The target was a DUF6970 domain-containing protein from Bacteroidota.

Target sequence: MKPWSFITVLSLLVVISCKKEDGLPKDIPDCLRQTIETAKQNEYGIEEVVEYEYQGQIVYAHTPSSKIADAATPIYDVTCNYVCSVGGFGGPMISQCNGENFFDKAIKKRVIWTR

Starting antibody Fv, numbered sequentially along each chain: VH: EVQLVESGGGLIQPGGSLRLSCAASGLYLFFSWMSWVRQAPGKGLEWVSVIFLEVHIDYADSVKGRFTISRDNSKNTLYLQMNSLRAEDTAVYYCARDGPTGNSWGQGTLVTVSS VL: DIQMTQSPSSLSASVGDRVTITCQASQDIDSYLNWYQQKPGKAPKLLIYDASSLQTGVPSRFSGSGSGTDFTFTISSLQPEDIATYYCQQRYSLAGTFGQGTRLEIK

Predicted complex (target, then binder):
């Protein structure tokens, strides 16, 4: 039975190829998958993770809960390195996505995860 | 209701170390602009340090290299590690959430550095 | 760091007087300036943010004005409960530095 089961399991994974068993897309960075798993387990204020194209690169916005006063949205690259943040409290030197509004320039691609 | 409660103050000799804690409730520390502000007896307010997200960290020149701000999001607690303490570090230390919509202060904890 | 200079260091006024405190920044900070009230033995309380915006629950006798480097805080009609020390703080940079404070007493 197991040769058929291996082939069938592989075929089912190919057919469901857009998502892994955690309900997240297969084609996201592993480090982002870990960040989302941590966010699911610890209620620390991330409401959703959204994929954008920004300056020719794929980046991920970690949207804070709307209940959090004066919060900024941090932006991370495909290696989960911090790129910049948008919005929030502070002077112009603190919100630093190349001196421009990220949401005006970035192209929203998809929502990766919503709480 | 946002509450901030500082602890860990006390009497310490010059050159000693002390860690202050700020237990927070009613907010998410990761997305909050959190500061340490101190006040020497009979003196004015002096900004000490700030943390926001994982990358916006800064210190007053008088404490750089000696003090470290950090947080534990799972315990919702802000820390100030104070090393190489000097008599001029004697003050009440306040934990504060910055921002126009969510400004909050703890009641402070006294640090006395004396021979 | 941006230096904040308050004037006067202290003042004494009668109930009903108009009180004015000034704050000068060592560089242009646009309007990124807060005003705090601190009563003896208590933590500071935010009164005014962004130079002129009144914090929720703060009486309308408190006001602020200015931009750039020169800022003014005003109590239009001093009340007995306004005995406190007042601080400006710039929020233009991460290093949110304070003025030296102004101690206000009632005659």
């Amino acid at each position: 039975m197991k040769p058929w089961s291996f082939i069938t399991v592989l075929s089912l994974l190919v057919v469901i190829s857009c998502k892994k068993e955690d309900g997240l897309p297969k084609d996201i960075p592993d480090c982002l998958r870990q960040t989302i798993e941590t966010a699911k387990q610890n209620e620390y204020g991330i409401e959703e993770v959204v994929e954008y194209e920004y300056q020719g690169q794929i980046v991920y916005a970690h949207t804070p809960s709307s209940k959090i006063a004066d919060a900024a949205t941090p932006i991370y690259d495909v290696t989960c390195n911090y790129v910049c943040s948008v919005g929030g409290f502070g002077g112009p030197m603190i919100s630093q996505c190349n001196g421009e509004n990220f949401f005006d320039k970035a192209i929203k691609k998809r929502v990766i995860w919503t709480r | 209701e946002v509450q901030l409660v500082e602890s860990g103050g006390g009497l310490i000799q010059p050159g000693g170390s002390l860690r202050l804690s700020c237990a927070a409730s009613g907010l998410y520390l990761f997305f909050s602009w959190m500061s340490w502000v101190r006040q020497a007896p009979g003196k004015g307010l002096e900004w000490v340090s700030v943390i926001f997200l994982e990358v916006h960290i800064d210190y007053a020149d008088s404490v750089k290299g000696r003090f470290t701000i950090s947080r534990d999001n799972s315990k919702n607690t802000l820390y100030l590690q104070m090393n190489s303490l000097r008599a001029e570090d004697t003050a009440v230390y306040y934990c504060a959430r910055d921002g126009p919509t969510g400004n909050s202060w703890g009641q402070g904890t006294l640090v006395t550095v004396s021979s | 760091d941006i230096q904040m200079t308050q004037s006067p260091s202290s003042l004494s006024a009668s109930v009903g007087d108009r009180v004015t405190i000034t704050c000068q920044a060592s560089q242009d900070i646009d309007s990124y300036l807060n005003w705090y009230q601190q009563k003896p033995g208590k933590a500071p309380k935010l009164l005014i943010y962004d130079a002129s915006s009144l914090q929720t629950g703060v009486p309308s006798r408190f006001s602020g004005s200015g931009s750039g480097t020169d800022f003014t805080f005003t109590i239009s009609s001093l009340q007995p409960e306004d005995i406190a020390t007042y601080y400006c703080q710039q929020r233009y940079s991460l290093a949110g530095t304070f003025g030296q404070g102004t101690r206000l007493e009632i005659k």

All structures and outcomes here were computed, with each substitution's effect inferred from a predicted interface and never measured.

## Variant 1

Heavy-chain Ser32Val and Asp98Glu were combined with light-chain Arg91Tyr. Ser32 had no consistent target contact, Asp98 and Arg91 lay against target Phe89, and Arg91 made a backbone hydrogen bond to target Gly91.

The set was predicted to improve binding and became the reference. Val32 reached target Ala71, Glu98 stayed on Phe89, and Tyr91 kept its predecessor's contacts while adding target Gly90. Valine and tyrosine plausibly suited these nonpolar surfaces, though no substitution could be credited alone.

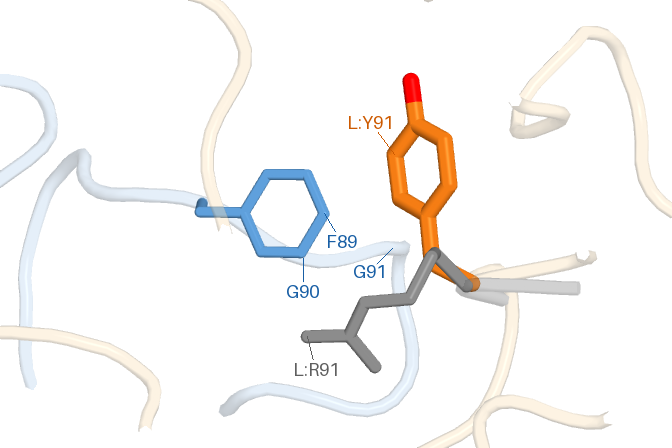
Light-chain Arg91Tyr beside target Phe89, Gly90 and Gly91, with the old side chain gray, the new one orange and target residues blue. In every panel, a dashed line is a polar contact in that particular model; some don't hold up in repeat predictions, and the text doesn't count them.

## Variant 2

Light-chain Tyr92His changed a CDR-L3 ring that rested on target Pro92. Predicted binding was essentially unchanged, and the reference stayed. Histidine met the same proline, suggesting that a smaller flat ring could do the same job.

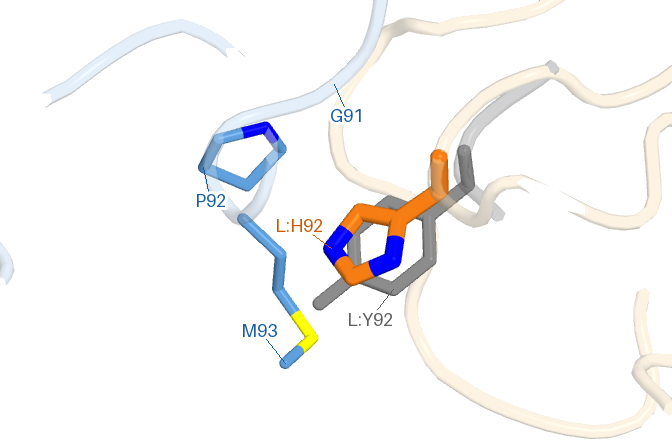
Light-chain Tyr92His with target Gly91, Pro92 and Met93.

## Variant 3

Light-chain Ser93Gly removed a side chain that only grazed target Met93. The calculation had no real preference, so serine was kept. Glycine brushed Met93 too, while light-chain Tyr32 and Tyr91 lost touch with target Gly90, apparently at little cost.

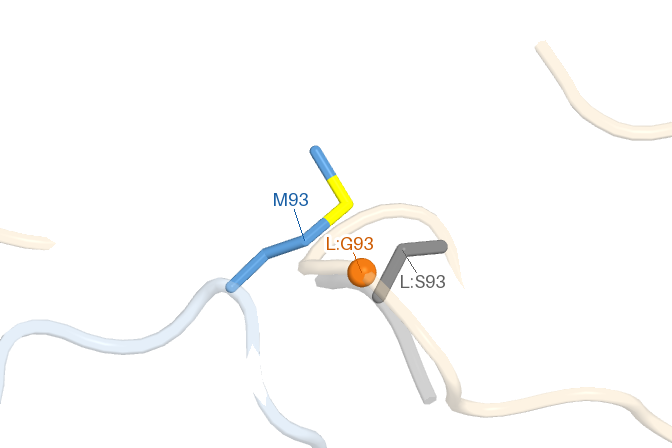
Light-chain Ser93Gly near target Met93.

## Variant 4

Heavy-chain Tyr28Val shortened a CDR-H1 residue lying across target Asn42, Tyr44 and Gly45. This was expected neither to help nor to hurt, and was not carried forward. Valine traded those contacts for target Ile68, so this position seemed to have more than one acceptable resting place.

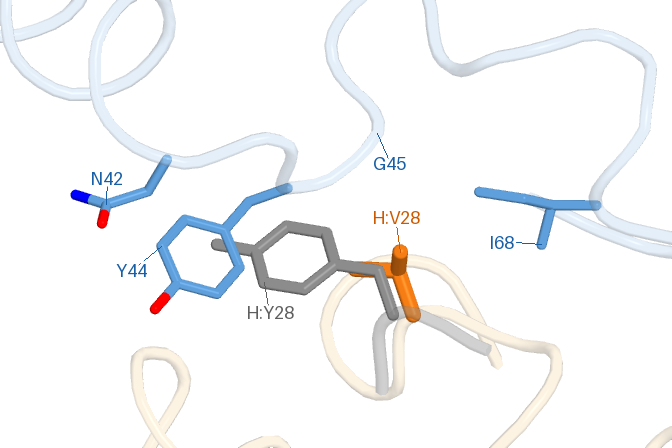
Heavy-chain Tyr28Val with target Asn42, Tyr44, Gly45 and Ile68.

## Variant 5

Heavy-chain His56Phe and Thr101Leu replaced two polar residues. His56 hydrogen-bonded to target Tyr82 and touched target Ile94, while Thr101 bonded to target Asp70 through both backbone and side chain.

The pair was predicted to strengthen binding and became the reference. Phe56 nestled against Tyr82 and Ile94, and Leu101 lay against Asp70 with its backbone bond intact. Side-chain hydrogen bonds compete with water, so hydrophobic packing may have more than repaid their loss, although the two contributions were not separated.

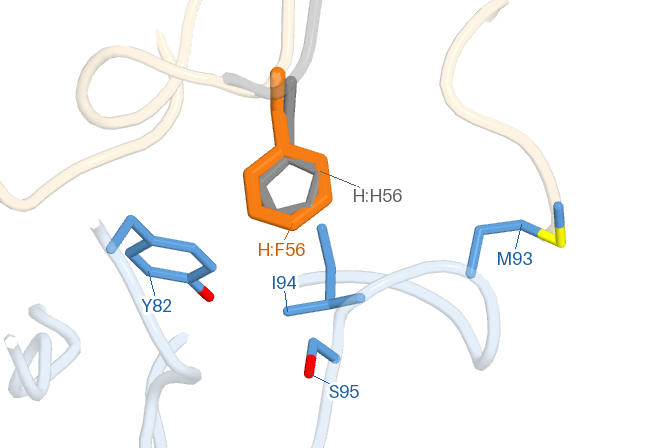
Heavy-chain His56Phe with target Tyr82, Met93, Ile94 and Ser95.

## Variant 6

The heavy chain received Tyr28Leu, Phe31Leu and Glu54Asp. Tyr28 hydrogen-bonded to target Glu43 and touched Tyr44, Gly45 and Ile68. Phe31 sat among target Gly45, Ile46, Pro64, Ala71 and Pro74, and Glu54 hydrogen-bonded to target Tyr76.

This variant was expected to be a weaker binder and was dropped. Leu28 retained only Gly45, Leu31 lost Ile46 and Ala71, and Asp54 had no stable contact. Since shrinking position 28 had been tolerated before, poorer filling of the Phe31 site was a reasonable but unproven suspect.

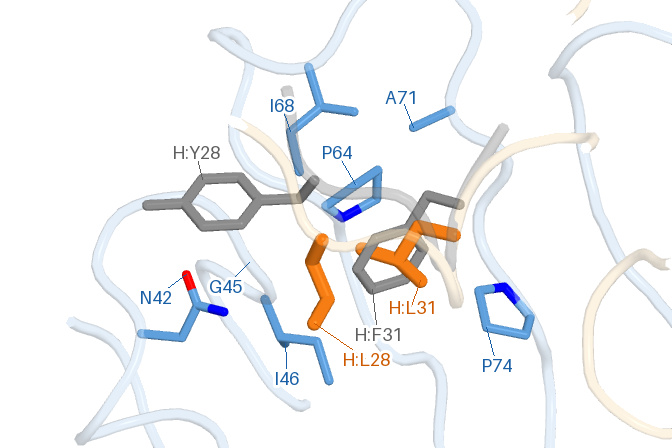
Heavy-chain Phe31Leu and Tyr28Leu with target Asn42, Gly45, Ile46, Pro64, Ile68, Ala71 and Pro74.

## Variant 7

Heavy-chain Phe52Pro and Pro100Ala came with light-chain Tyr32Arg and Tyr91Ile. Phe52 touched target Ala72 and Pro100 touched target Phe89, while the two tyrosines together covered the target loop from Phe89 to Pro92.

The calculation strongly disfavored the combination, leaving the reference in place. The antibody could not be positioned reliably, so there were no new contacts to interpret. Losing both rings over that loop, or constraining the CDR-H2 backbone with proline, could have been responsible.

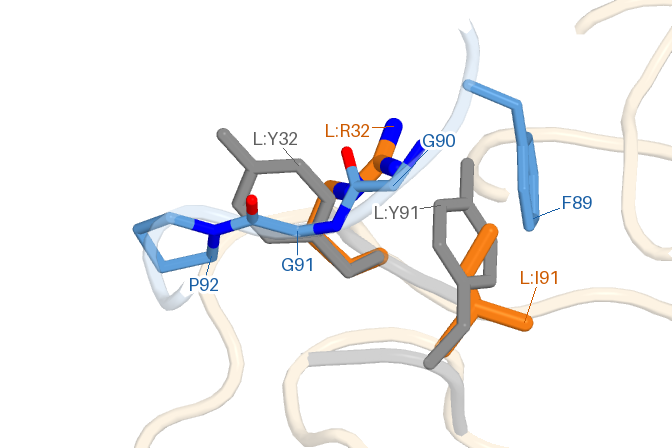
Light-chain Tyr32Arg and Tyr91Ile, overlaid on the reference pose, with target Phe89, Gly90, Gly91 and Pro92.

## Variant 8

Phe30Ile, Phe52Tyr, Val55Ile and Phe56Leu were all heavy-chain substitutions. On the target, Phe30 skimmed Pro74 and Tyr76, Phe52 met Ala72, Val55 met Tyr82, and Phe56 bridged Tyr82 and Ile94.

Together they were predicted to impair binding severely, and none was kept. Ile30 had no regular partner, Tyr52 added Ile94, and Ile55 stayed on Tyr82. Leu56 lost Ile94 and only brushed Tyr82 and Ser95. That retreat hinted that position 56 needed the reach of a ring, though the other changes may have contributed.

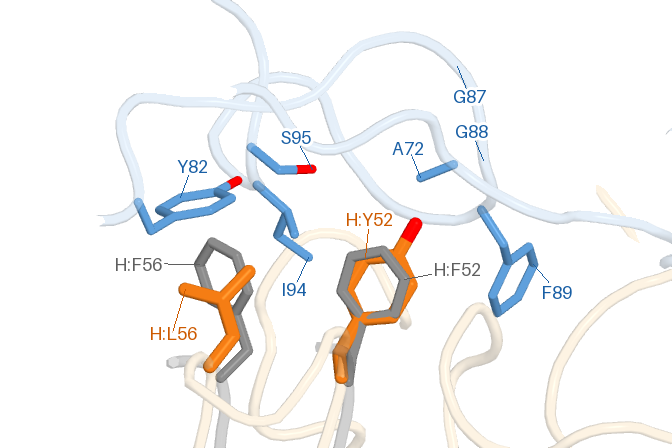
Heavy-chain Phe52Tyr and Phe56Leu with target Ala72, Tyr82, Gly87, Gly88, Phe89, Ile94 and Ser95.

## Variant 9

Heavy-chain Gly99Lys was paired with light-chain Tyr32Lys. Gly99 lay at the fringe of target Asp70 and Phe89, and Tyr32 covered target Gly91 and Pro92.

A much weaker binder was expected, so the reference stood. Lys99 gained no salt bridge to Asp70, and Lys32 merely grazed target Gly90. A flexible, charged chain was probably a poor replacement for a ring lying on glycine and proline, and position 99 may also have lacked room.

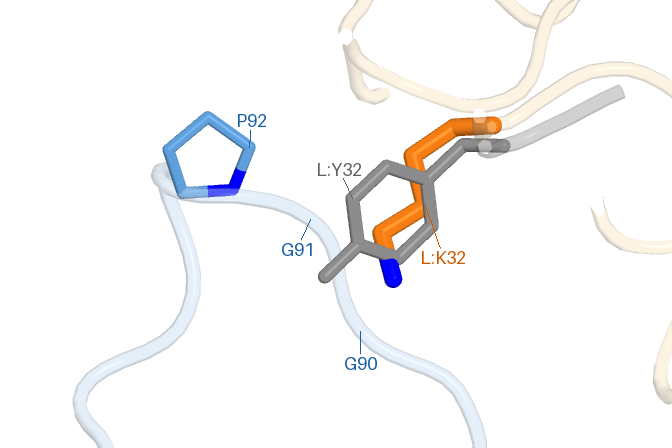
Light-chain Tyr32Lys with target Gly90, Gly91 and Pro92.

## Variant 10

Heavy-chain Val32Met lengthened a residue touching target Ala71, and light-chain Tyr92Leu replaced the ring on target Pro92.

The pair was expected to hurt binding badly and was discarded. Yet Met32 spread over target Ile68, Asp70 and Ala71, and Leu92 still met Pro92, although heavy-chain Arg97 lost its packing against target Ala69. The contacts did not explain so large a drop, and crowding by methionine or loss of the ring remained guesses.

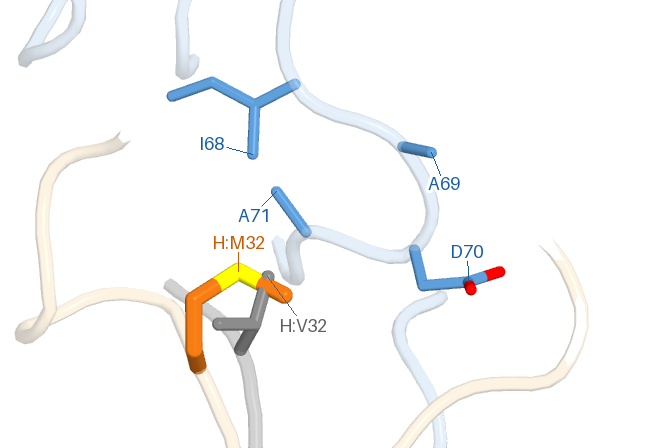
Heavy-chain Val32Met with target Ile68, Ala69, Asp70 and Ala71.

## Variant 11

Heavy-chain Phe52Leu altered the CDR-H2 residue resting on target Ala72. The calculation favored it, and it became the reference.

Leu52 contacted target Ile94 instead, and heavy-chain Pro100 regained target Asp70, while a few contacts elsewhere lapsed. Tyr52 had also reached Ile94 in a disfavored variant, so that contact was no guarantee. A smaller, branched side chain may simply have fitted better between its neighbors.

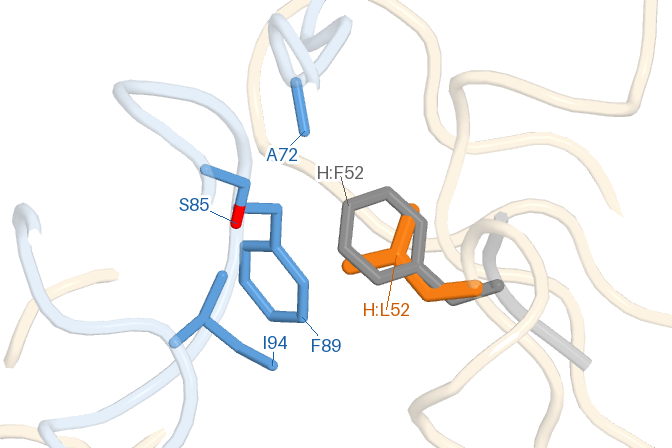
Heavy-chain Phe52Leu with target Ala72, Ser85, Phe89 and Ile94.

## Variant 12

Heavy-chain Val55Met and Gly99Asn accompanied light-chain Tyr91Val. On the target, Val55 touched Tyr82, Gly99 lightly met Asp70 and Phe89, and Tyr91 lay over Phe89 and Gly90 with a backbone bond to Gly91.

These were predicted to weaken binding sharply and were set aside. Met55 kept Tyr82, and Asn99 met Phe89 and hydrogen-bonded to Asp70. Heavy-chain Arg97 exchanged its hold on target Ala69 for a salt bridge to Asp70. Val91, however, retained only the backbone bond. The new polar contacts seemingly could not offset the lost ring, or a side chain at 99 was itself costly.

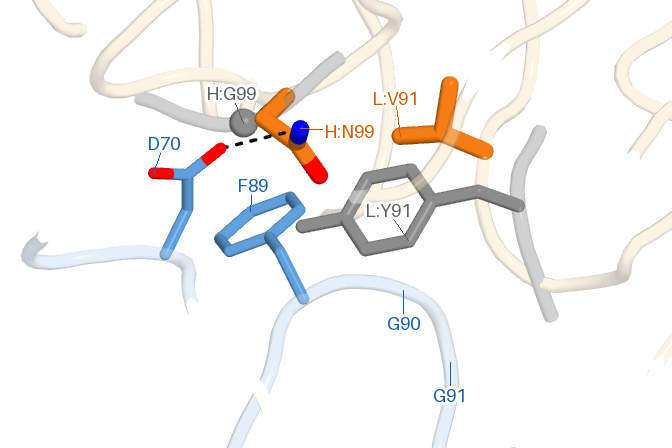
Light-chain Tyr91Val and heavy-chain Gly99Asn with target Asp70, Phe89, Gly90 and Gly91.

## Variant 13

Heavy-chain Pro100Lys changed a residue touching target Asp70 and Phe89, and light-chain Asp30Gly changed one with no lasting contact.

Predicted binding hardly moved, and the reference was retained. Lys100 stayed on Phe89 and made a backbone hydrogen bond to Asp70, plausibly through the amide hydrogen that proline lacks. Heavy-chain Arg97 gained a salt bridge to Asp70, while Leu101 lost its packing there, so gains and losses may have cancelled.

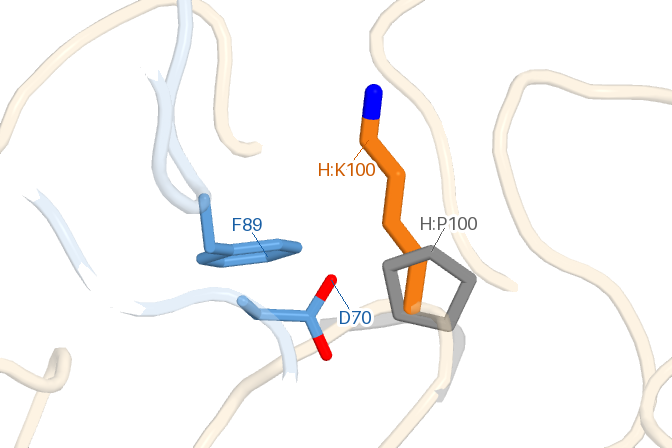
Heavy-chain Pro100Lys with target Asp70 and Phe89.

## Variant 14

The heavy chain took Trp33Arg, Glu54Asp, Pro100Lys and Gly102Glu. On the target, Trp33 spanned Phe89, Gly90 and Ile94, Glu54 hydrogen-bonded to Tyr76, Pro100 touched Asp70 and Phe89, and the Gly102 backbone bonded to Asp70.

The combination was expected to help and became the reference. Arg33 contacted only Phe89, Lys100 also lay against that ring, and the backbones of Lys100 and Glu102 both bonded to Asp70. Asp54 held Tyr76 this time, unlike in variant 6. Cationic side chains can pair well with an aromatic face, but Lys100 had brought no evident gain before, and the source of the advantage stayed unclear.

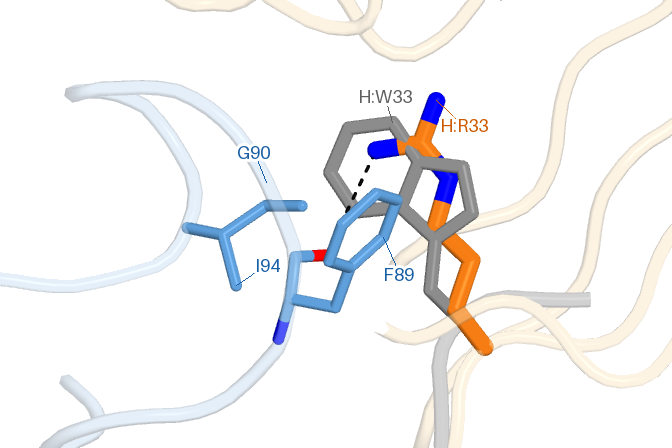
Heavy-chain Trp33Arg with target Phe89, Gly90 and Ile94.

## Variant 15

Heavy-chain Phe31Tyr added a hydroxyl to the ring surrounded by target Tyr44, Gly45, Ile46, Pro64, Ala71 and Pro74.

This was predicted to impair binding, and phenylalanine was kept. Tyr31 preserved the backbone bond to target Ala72 but lost Tyr44 and Ile46, and neighboring heavy-chain Tyr28 and Phe30 shed contacts too. The hydroxyl found no hydrogen-bond partner, suggesting a snug, nonpolar pocket that tyrosine overfilled and leucine had underfilled.

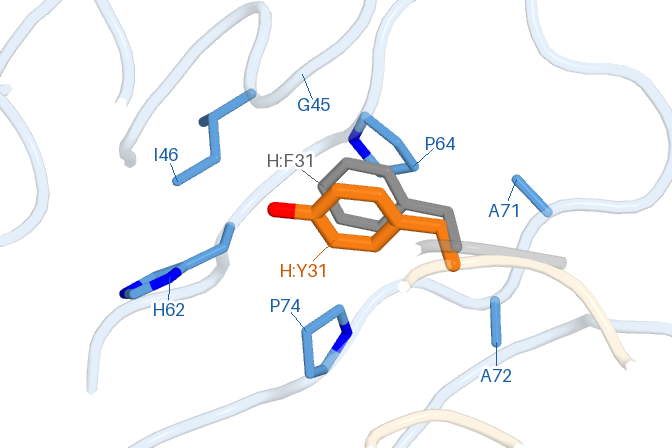
Heavy-chain Phe31Tyr with target Gly45, Ile46, His62, Pro64, Ala71, Ala72 and Pro74.

## What the predictions favored

Variant 14 was the best design overall, with a confidently modelled interface and far better predicted binding than the start. It carried heavy-chain Ser32Val, Trp33Arg, Phe52Leu, Glu54Asp, His56Phe, Asp98Glu, Pro100Lys, Thr101Leu and Gly102Glu, plus light-chain Arg91Tyr.

Final sequence: VH: EVQLVESGGGLIQPGGSLRLSCAASGLYLFFVRMSWVRQAPGKGLEWVSVILLDVFIDYADSVKGRFTISRDNSKNTLYLQMNSLRAEDTAVYYCAREGKLENSWGQGTLVTVSS VL: DIQMTQSPSSLSASVGDRVTITCQASQDIDSYLNWYQQKPGKAPKLLIYDASSLQTGVPSRFSGSGSGTDFTFTISSLQPEDIATYYCQQYYSLAGTFGQGTRLEIK

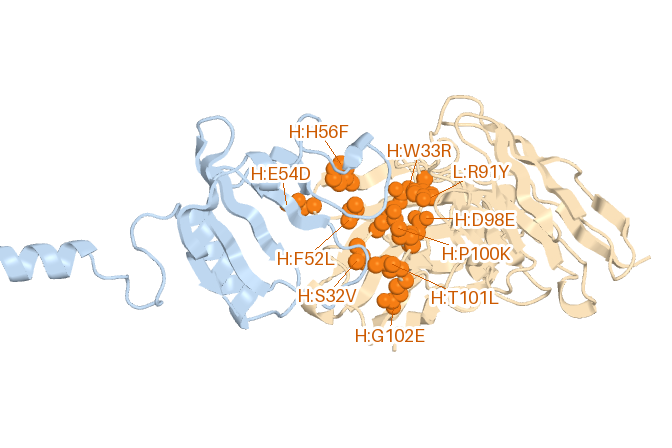
The whole final complex, with the target pale blue, the binder pale orange and side chains that differ from the start as orange spheres.

On the heavy chain, the predictions favored phenylalanine at 31 for the pocket around target Ile46, Pro64 and Pro74, and leucine at 52 against target Ile94. The preferred designs also had an aromatic at 56 bridging target Tyr82 and Ile94, and an acid at 54 bonding to target Tyr76. Target Asp70 was held by the heavy-chain backbone at 100 to 102 and by Arg97, while target Phe89 was surrounded by long heavy-chain side chains at 33, 98 and 100.

On the light chain, the predictions favored rings at 32, 91 and 92 over the target's Phe89 to Pro92 loop, with histidine acceptable at 92. Light-chain 93 and heavy-chain 28 tolerated smaller residues.

The clearest thing to avoid was a hydroxyl on heavy-chain Phe31. Giving up the light-chain rings, shrinking heavy-chain Phe31 or Phe56, or enlarging heavy-chain Val32 or Gly99 was also disfavored, though each was seen only alongside other substitutions.